User: How can a small protein cover exposed hydrophobic side chains while also satisfying the charges and backbone groups beside them? That is the problem at this site on YabG, the sporulation-specific protease of Acetivibrio saccincola.

Target: MALKIGDIVSRKSYGSDILFEVVDIKRKGNKKIALLNALFFRLEADAPETDLVIYKKQSIQKKVLL

Starting minibinder: SNLAITILESAIKEIEEKSGKTVKTTTIKRKYKINPEIIEEAAEKVASILLDIAENDPEAALKIAQNQLEMVKEAVAEEEN

Computed backbone of the complex, before any changes:
Amino acid sequence: MALKIGDIVSRKSYGSDILFEVVDIKRKGNKKIALLNALFFRLEADAPETDLVIYKKQSIQKKVLL
Amino acid sequence: SNLAITILESAIKEIEEKSGKTVKTTTIKRKYKINPEIIEEAAEKVASILLDIAENDPEAALKIAQNQLEMVKEAVAEEEN
Repeated sequence: MALKIGDIVSRKSYGSDILFEVVDIKRKGNKKIALLNALFFRLEADAPETDLVIYKKQSIQKKVLL
Repeated sequence: SNLAITILESAIKEIEEKSGKTVKTTTIKRKYKINPEIIEEAAEKVASILLDIAENDPEAALKIAQNQLEMVKEAVAEEEN
């Protein structure tokens, strides 16, 4: 599944204890690094895409470039 | 803040009833500060997300819901002192 801004995720390294929202995605070499905000808590984090569990809805559509 | 706890507890109960699974207590312990300005709106959003996750993976949804509920309860108790 492709990671995108607005996705809801948890971190495997945290034991998937809380939900985050992806607020930005940056490339570092051949890796993607997600910038995350927690939904309930005052916590900002960054994590490689490989540390994330992504919870996608089928109906989410990307309508960004016009 | 009691509303946010109620919302999360209701989501857990609904997932348990629909899935037949029960939530287990977890020992993952992190201490986070609440964002009080948005906590009730966030609870409604998170509950909706958890119900959606539970359609495919109710055990994951229950684990996350219980972890977040415990953290919210702890953070609310600290704010009230």

Reply: The binder surrounds target Phe40 and Phe41 with nonpolar side chains, hydrogen-bonds to nearby backbone, and pairs its Arg30 with target Asp17. All structures and binding effects here are computed, with no experimental test.

User: The starting design is our baseline until a trial improves on it. What does Ile28Thr/Gln68Trp/Val72Ala do?

Reply: It is predicted to be harmless. Binder Trp68 lies against target Phe40 and Phe41 but gives up glutamine's hydrogen bond to the target Leu19 backbone. The other two mutated positions lose contact and the binder shifts, so gains and losses may cancel.

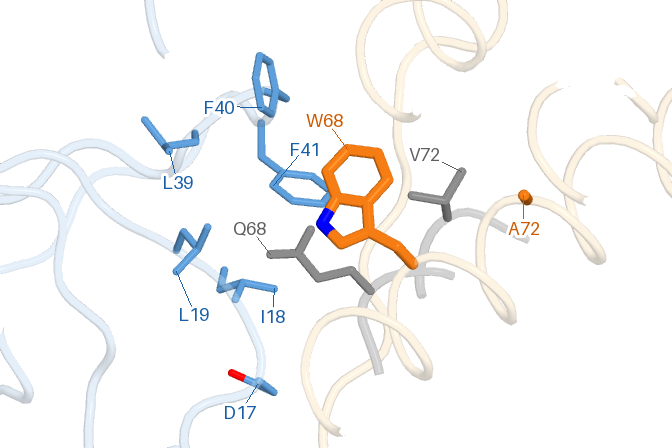
Gln68Trp/Val72Ala near target Leu19, Phe40 and Phe41, with old side chains gray, new ones orange and target residues blue. These views use one predicted model apiece and draw its polar contacts as dashes; the text counts only contacts that most of the models share.

User: And Leu8Arg/Ile49Trp/Asn67Tyr?

Reply: This is a far poorer predicted binder, with no reliable placement. The original residues touch target Phe40, Ile8 and Asp17, respectively. Charge beside a phenyl ring or excess bulk could be responsible.

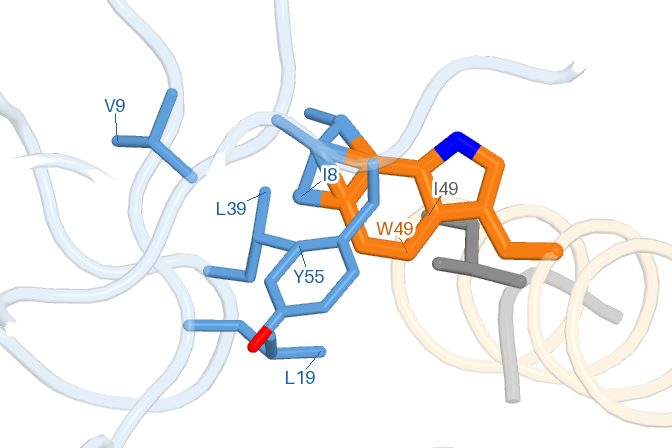
Ile49Trp near target Ile8, Leu19 and Leu39.

User: What about Asn35Phe/Leu50Met/Gln68Lys?

Reply: The model makes it much less likely to bind, and finds no convincing arrangement. In the baseline, binder Asn35 and Gln68 hydrogen-bond to the backbone of target Phe40 and Leu19, respectively. Lysine may bury an unpaired charge, though its effect is not isolated.

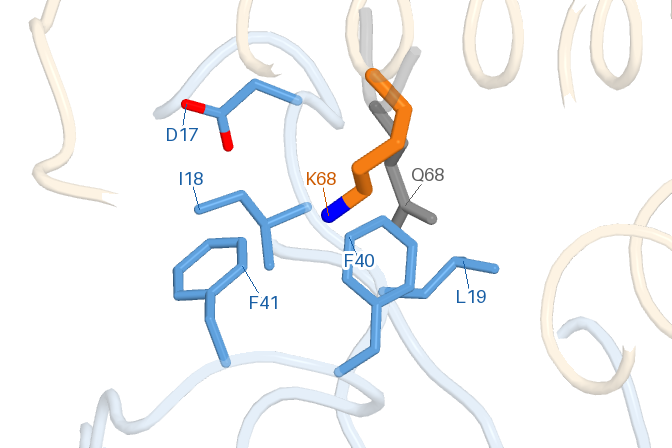
Gln68Lys near target Ile18 and Leu19.

User: How does Tyr32Phe/Lys33Ile/Gln68Tyr fare?

Reply: Predicted binding is about the same. Binder Phe32 keeps tyrosine's packing but loses its hydrogen bond to target Asp17. Binder Tyr68 perhaps compensates, reaching both target phenylalanines and bonding to the backbone of target Leu19 and Leu39.

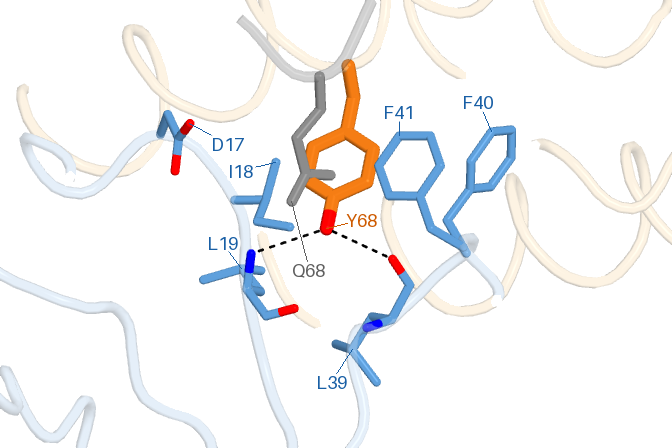
Gln68Tyr near target Leu19, Leu39, Phe40 and Phe41.

User: What happens with Arg30Met/Val46Tyr/Ile53Trp?

Reply: It is predicted to destabilize the complex greatly, leaving the geometry uncertain. Methionine cannot keep the salt bridge to target Asp17, and the larger rings may crowd target Leu39, Phe40 and Tyr55, where valine and isoleucine fit.

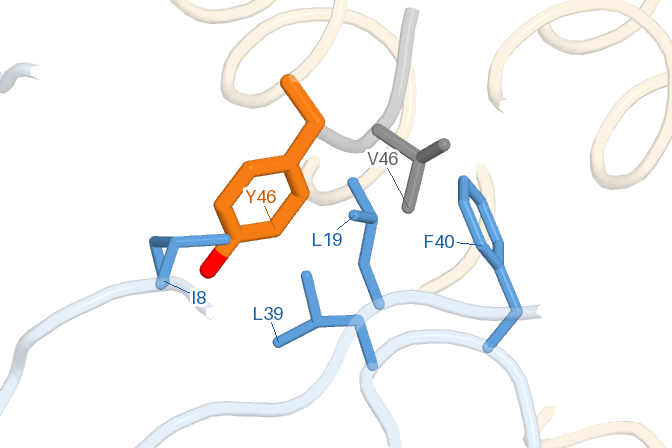
Val46Tyr near target Leu39 and Phe40.

User: And Leu8Phe/Ala42Gly?

Reply: The pair is predicted to be neutral. Binder Phe8 meets target Phe40 as leucine does, while Gly42 only grazes the ring that alanine rests against. The starting design remains the baseline.

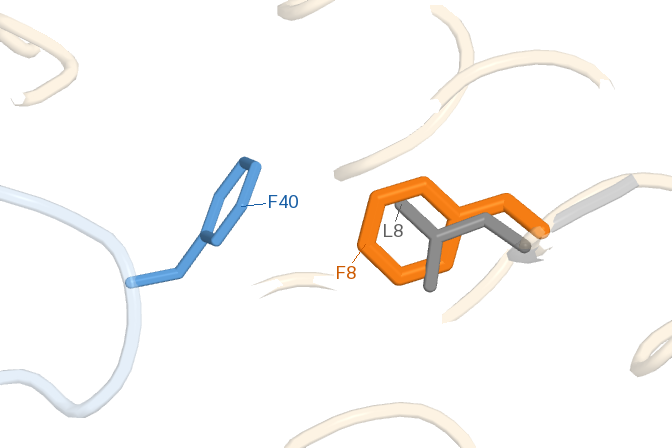
Leu8Phe beside target Phe40.

User: What about Asn67Arg/Gln68His/Val72Ala?

Reply: This is a better predicted binder and becomes the baseline. Binder Arg67 adds a salt bridge to target Asp17. Binder His68 keeps the bond to the target Leu19 backbone while extending its packing to Leu19 and Phe40, and binder Ala72 loses valine's contacts. Charge pairing and a compact polar ring plausibly suit this mixed surface, but neither can be credited alone.

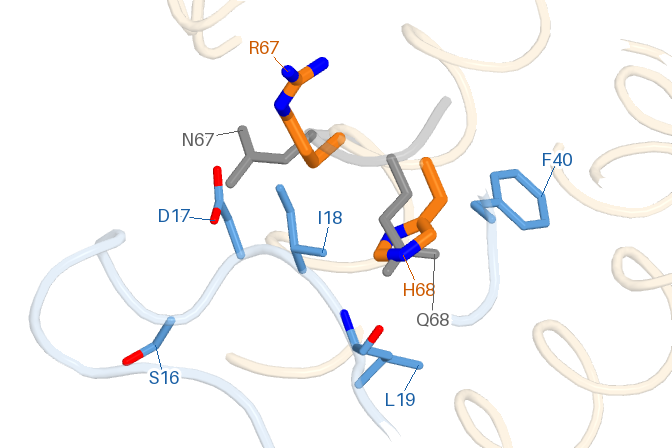
Asn67Arg/Gln68His near target Asp17, Leu19 and Phe40.

User: What does Ile49Val/His68Phe/Ala72Val do?

Reply: It is predicted to bind far worse. Binder Val49 loses target Ile8, binder Phe68 cannot hydrogen-bond to target Leu19, and the restored valine finds no lasting partner in the shifted complex. The missing bond is probably not the whole explanation, since the harmless Trp68 variant lacks it too.

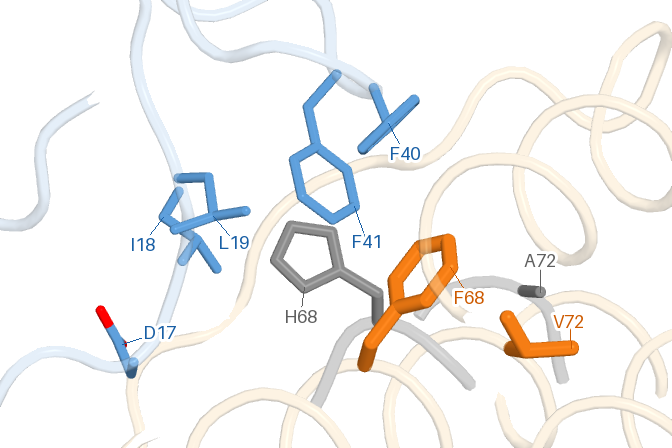
His68Phe/Ala72Val near target Leu19, Phe40 and Phe41.

User: How about Lys33Leu/Ile38Met/Asn56His?

Reply: These mutations are predicted to be harmful. Binder Ile38 touches target Phe40, Phe41 and Arg42, whereas methionine holds none of them. That loss may outweigh the backbone bond binder Leu33 makes with target Arg42. Binder position 56 stays out of contact.

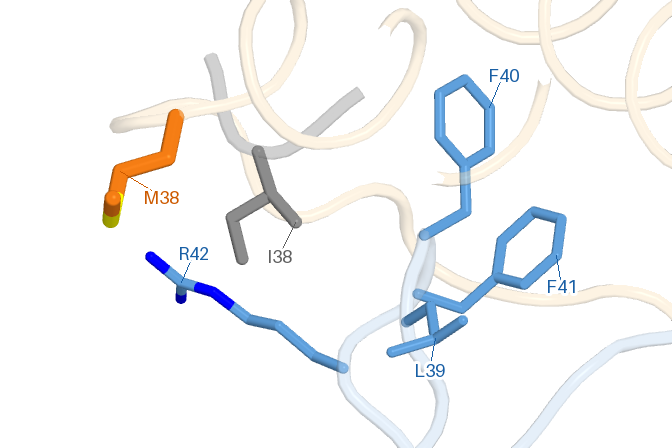
Ile38Met near target Phe40, Phe41 and Arg42.

User: And Tyr32Arg/Ile49Ala/Asp52Pro?

Reply: The result is a poorer predicted binder. Arginine gives up most of tyrosine's packing on target Ile18, Phe41 and Leu43, alanine no longer reaches target Leu19, and proline loses target Lys57. Thinner hydrophobic coverage is a likely cause.

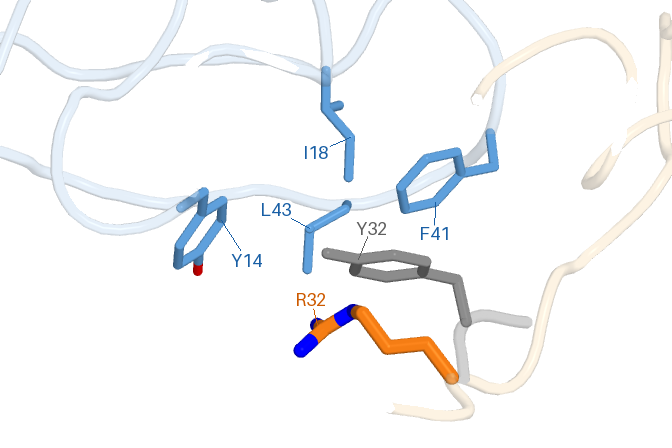
Tyr32Arg near target Ile18, Phe41 and Leu43.

User: What comes of Ile38Leu/Lys45Met?

Reply: Binding is less likely, by the model. Leucine, though an isomer of isoleucine, fails to keep its contacts with target Phe40, Phe41 and Arg42, and methionine removes a salt bridge to target Glu21. Either loss could matter.

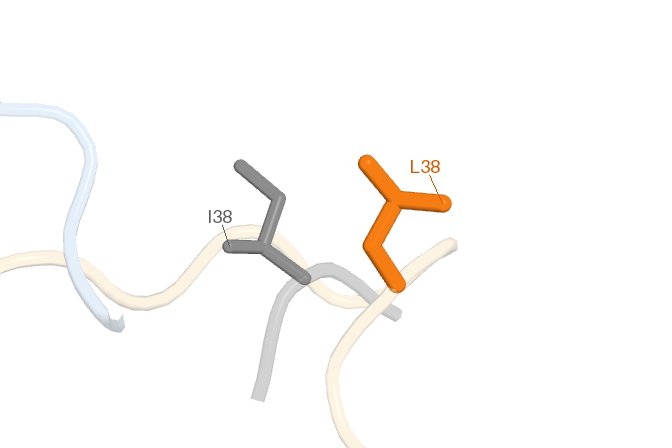
Ile38Leu, with the old binder laid onto the new pose.

User: What about Ile34Pro/Ile39Met?

Reply: The pair is predicted to stabilize the complex and is carried forward. Binder Pro34 settles against target Phe40 and Phe41, where isoleucine has no lasting contact, and binder Met39 stays on Phe40. Binder Tyr32 and Lys33 regain hydrogen bonds to target Asp17 and Arg42, perhaps because proline restricts the loop's shape.

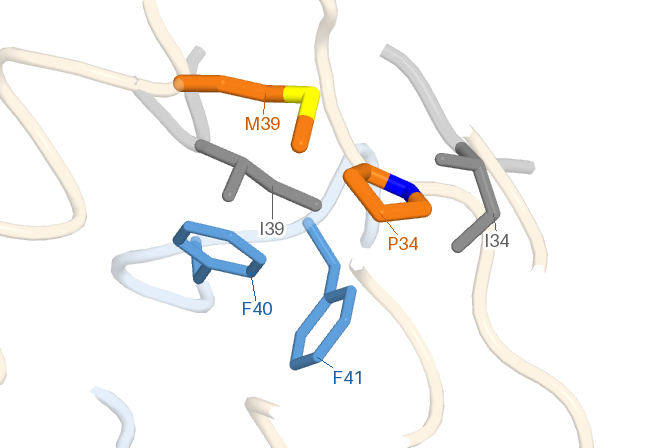
Ile34Pro/Ile39Met beside target Phe40 and Phe41.

User: How does Tyr32Arg/Asn35Gly fare?

Reply: It is predicted to bind worse. Both positions disengage, losing tyrosine's packing and bond to target Asp17, along with the backbone bond to target Phe40. Glycine could still make that backbone bond, so its loss suggests a rearranged or looser loop.

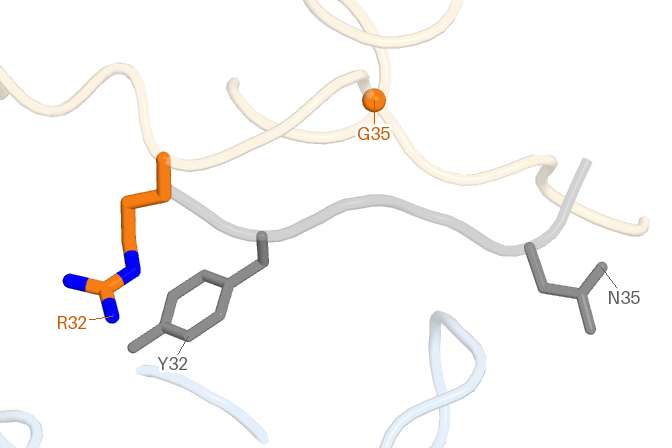
Tyr32Arg/Asn35Gly, with the old binder overlaid on the new pose.

User: And Ile28Pro/Pro34Lys/Asn56Thr?

Reply: Together they are predicted to be helpful, giving a new baseline. Binder Pro28 remains out of contact, Lys34 gives up proline's packing, and Thr56 touches target Gln58 in place of a hydrogen bond. Those contacts do not explain the gain. A reorganized loop might: binder Glu37 and Met39 now pair with the backbone of target Arg42 and Phe40, and binder Tyr32 adds a hydrogen bond to target Arg11.

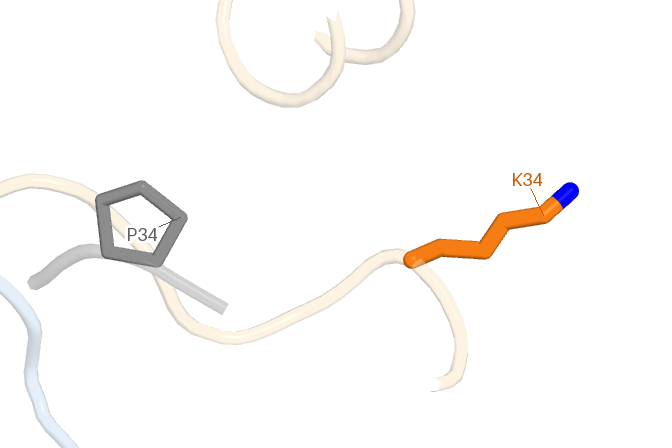
Pro34Lys, with the old binder laid onto the new pose.

User: What does Tyr32Gly/Lys34Pro/Leu50Ala do?

Reply: It is predicted to be very harmful. Glycine removes tyrosine's bonds to target Arg11 and Asp17, alanine loses target Leu19, and proline does not recover its earlier packing. The binder shifts and its Glu37 loses the backbone bond to target Arg42, suggesting that the loop arrangement is disrupted.

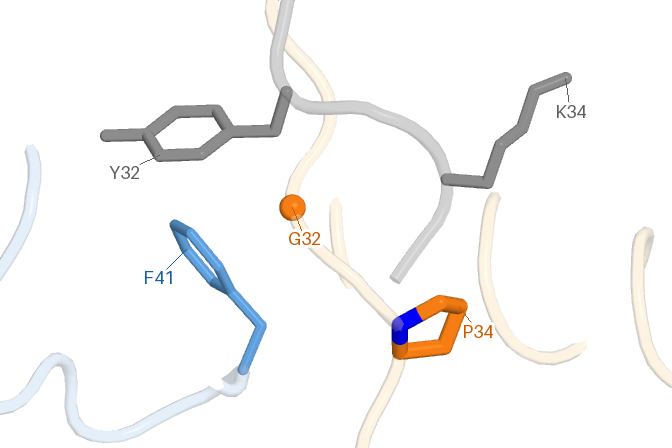
Tyr32Gly/Lys34Pro near target Phe41, with the old binder overlaid on the new pose.

User: And Lys21Leu/Tyr32Gly/Lys34Pro?

Reply: This too is a far poorer predicted binder. Binder position 21 makes no lasting contact either way, while the tyrosine contacts and Glu37 backbone bond vanish again. Binder Leu50 is intact here, which points to the two shared mutations without separating them.

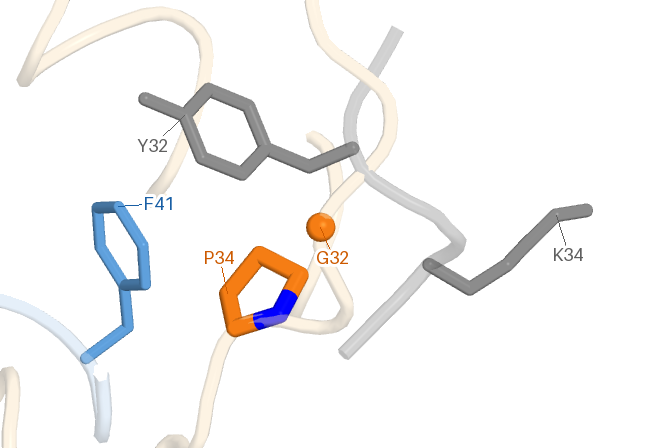
Tyr32Gly/Lys34Pro beside target Phe41, with the old binder laid onto this variant's pose.

User: Which design is best overall?

Reply: The one carrying Ile28Pro/Ile34Lys/Ile39Met/Asn56Thr/Asn67Arg/Gln68His/Val72Ala is predicted to bind far better than the start, with a confidently modeled interface.

Its sequence: SNLAITILESAIKEIEEKSGKTVKTTTPKRKYKKNPEIMEEAAEKVASILLDIAETDPEAALKIAQRHLEMAKEAVAEEEN

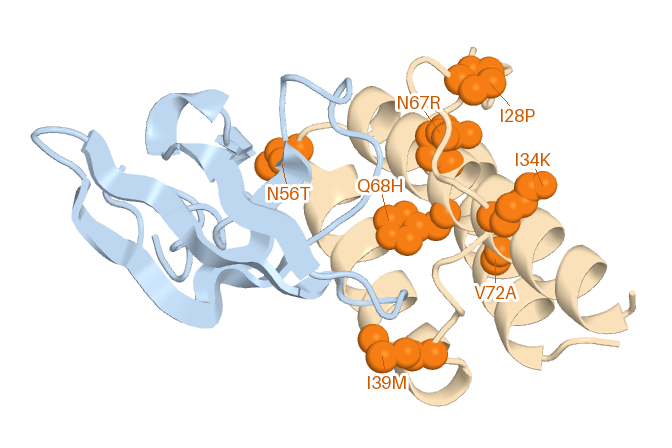
The final complex, with the target pale blue, the binder pale orange and side chains that differ from the start as orange spheres.

User: What does this target want from a binder?

Reply: The predictions favor nonpolar cover for target Phe40 and Phe41, supplied by binder residues including Leu8, Pro36, Ile38, Met39, Val46 and Met71. Binder Ile49, Leu50, Ile53 and Ile64 extend that cover over target Ile8, Leu19 and Tyr55.

They also favor polar partners within this packing: a hydrogen-bonding ring such as histidine at binder position 68, tyrosine at 32, and a loop whose backbone pairs with target Phe40 and Arg42. Binder Arg67 sits against target Asp17, although its salt bridge does not persist in the final model.

Because the mutations come in groups, individual warnings are inferences. The predictions argue against arginine or glycine at binder position 32, replacing Ile38, adding charge at 8 or 68, and putting large aromatic rings at 46, 49 or 53.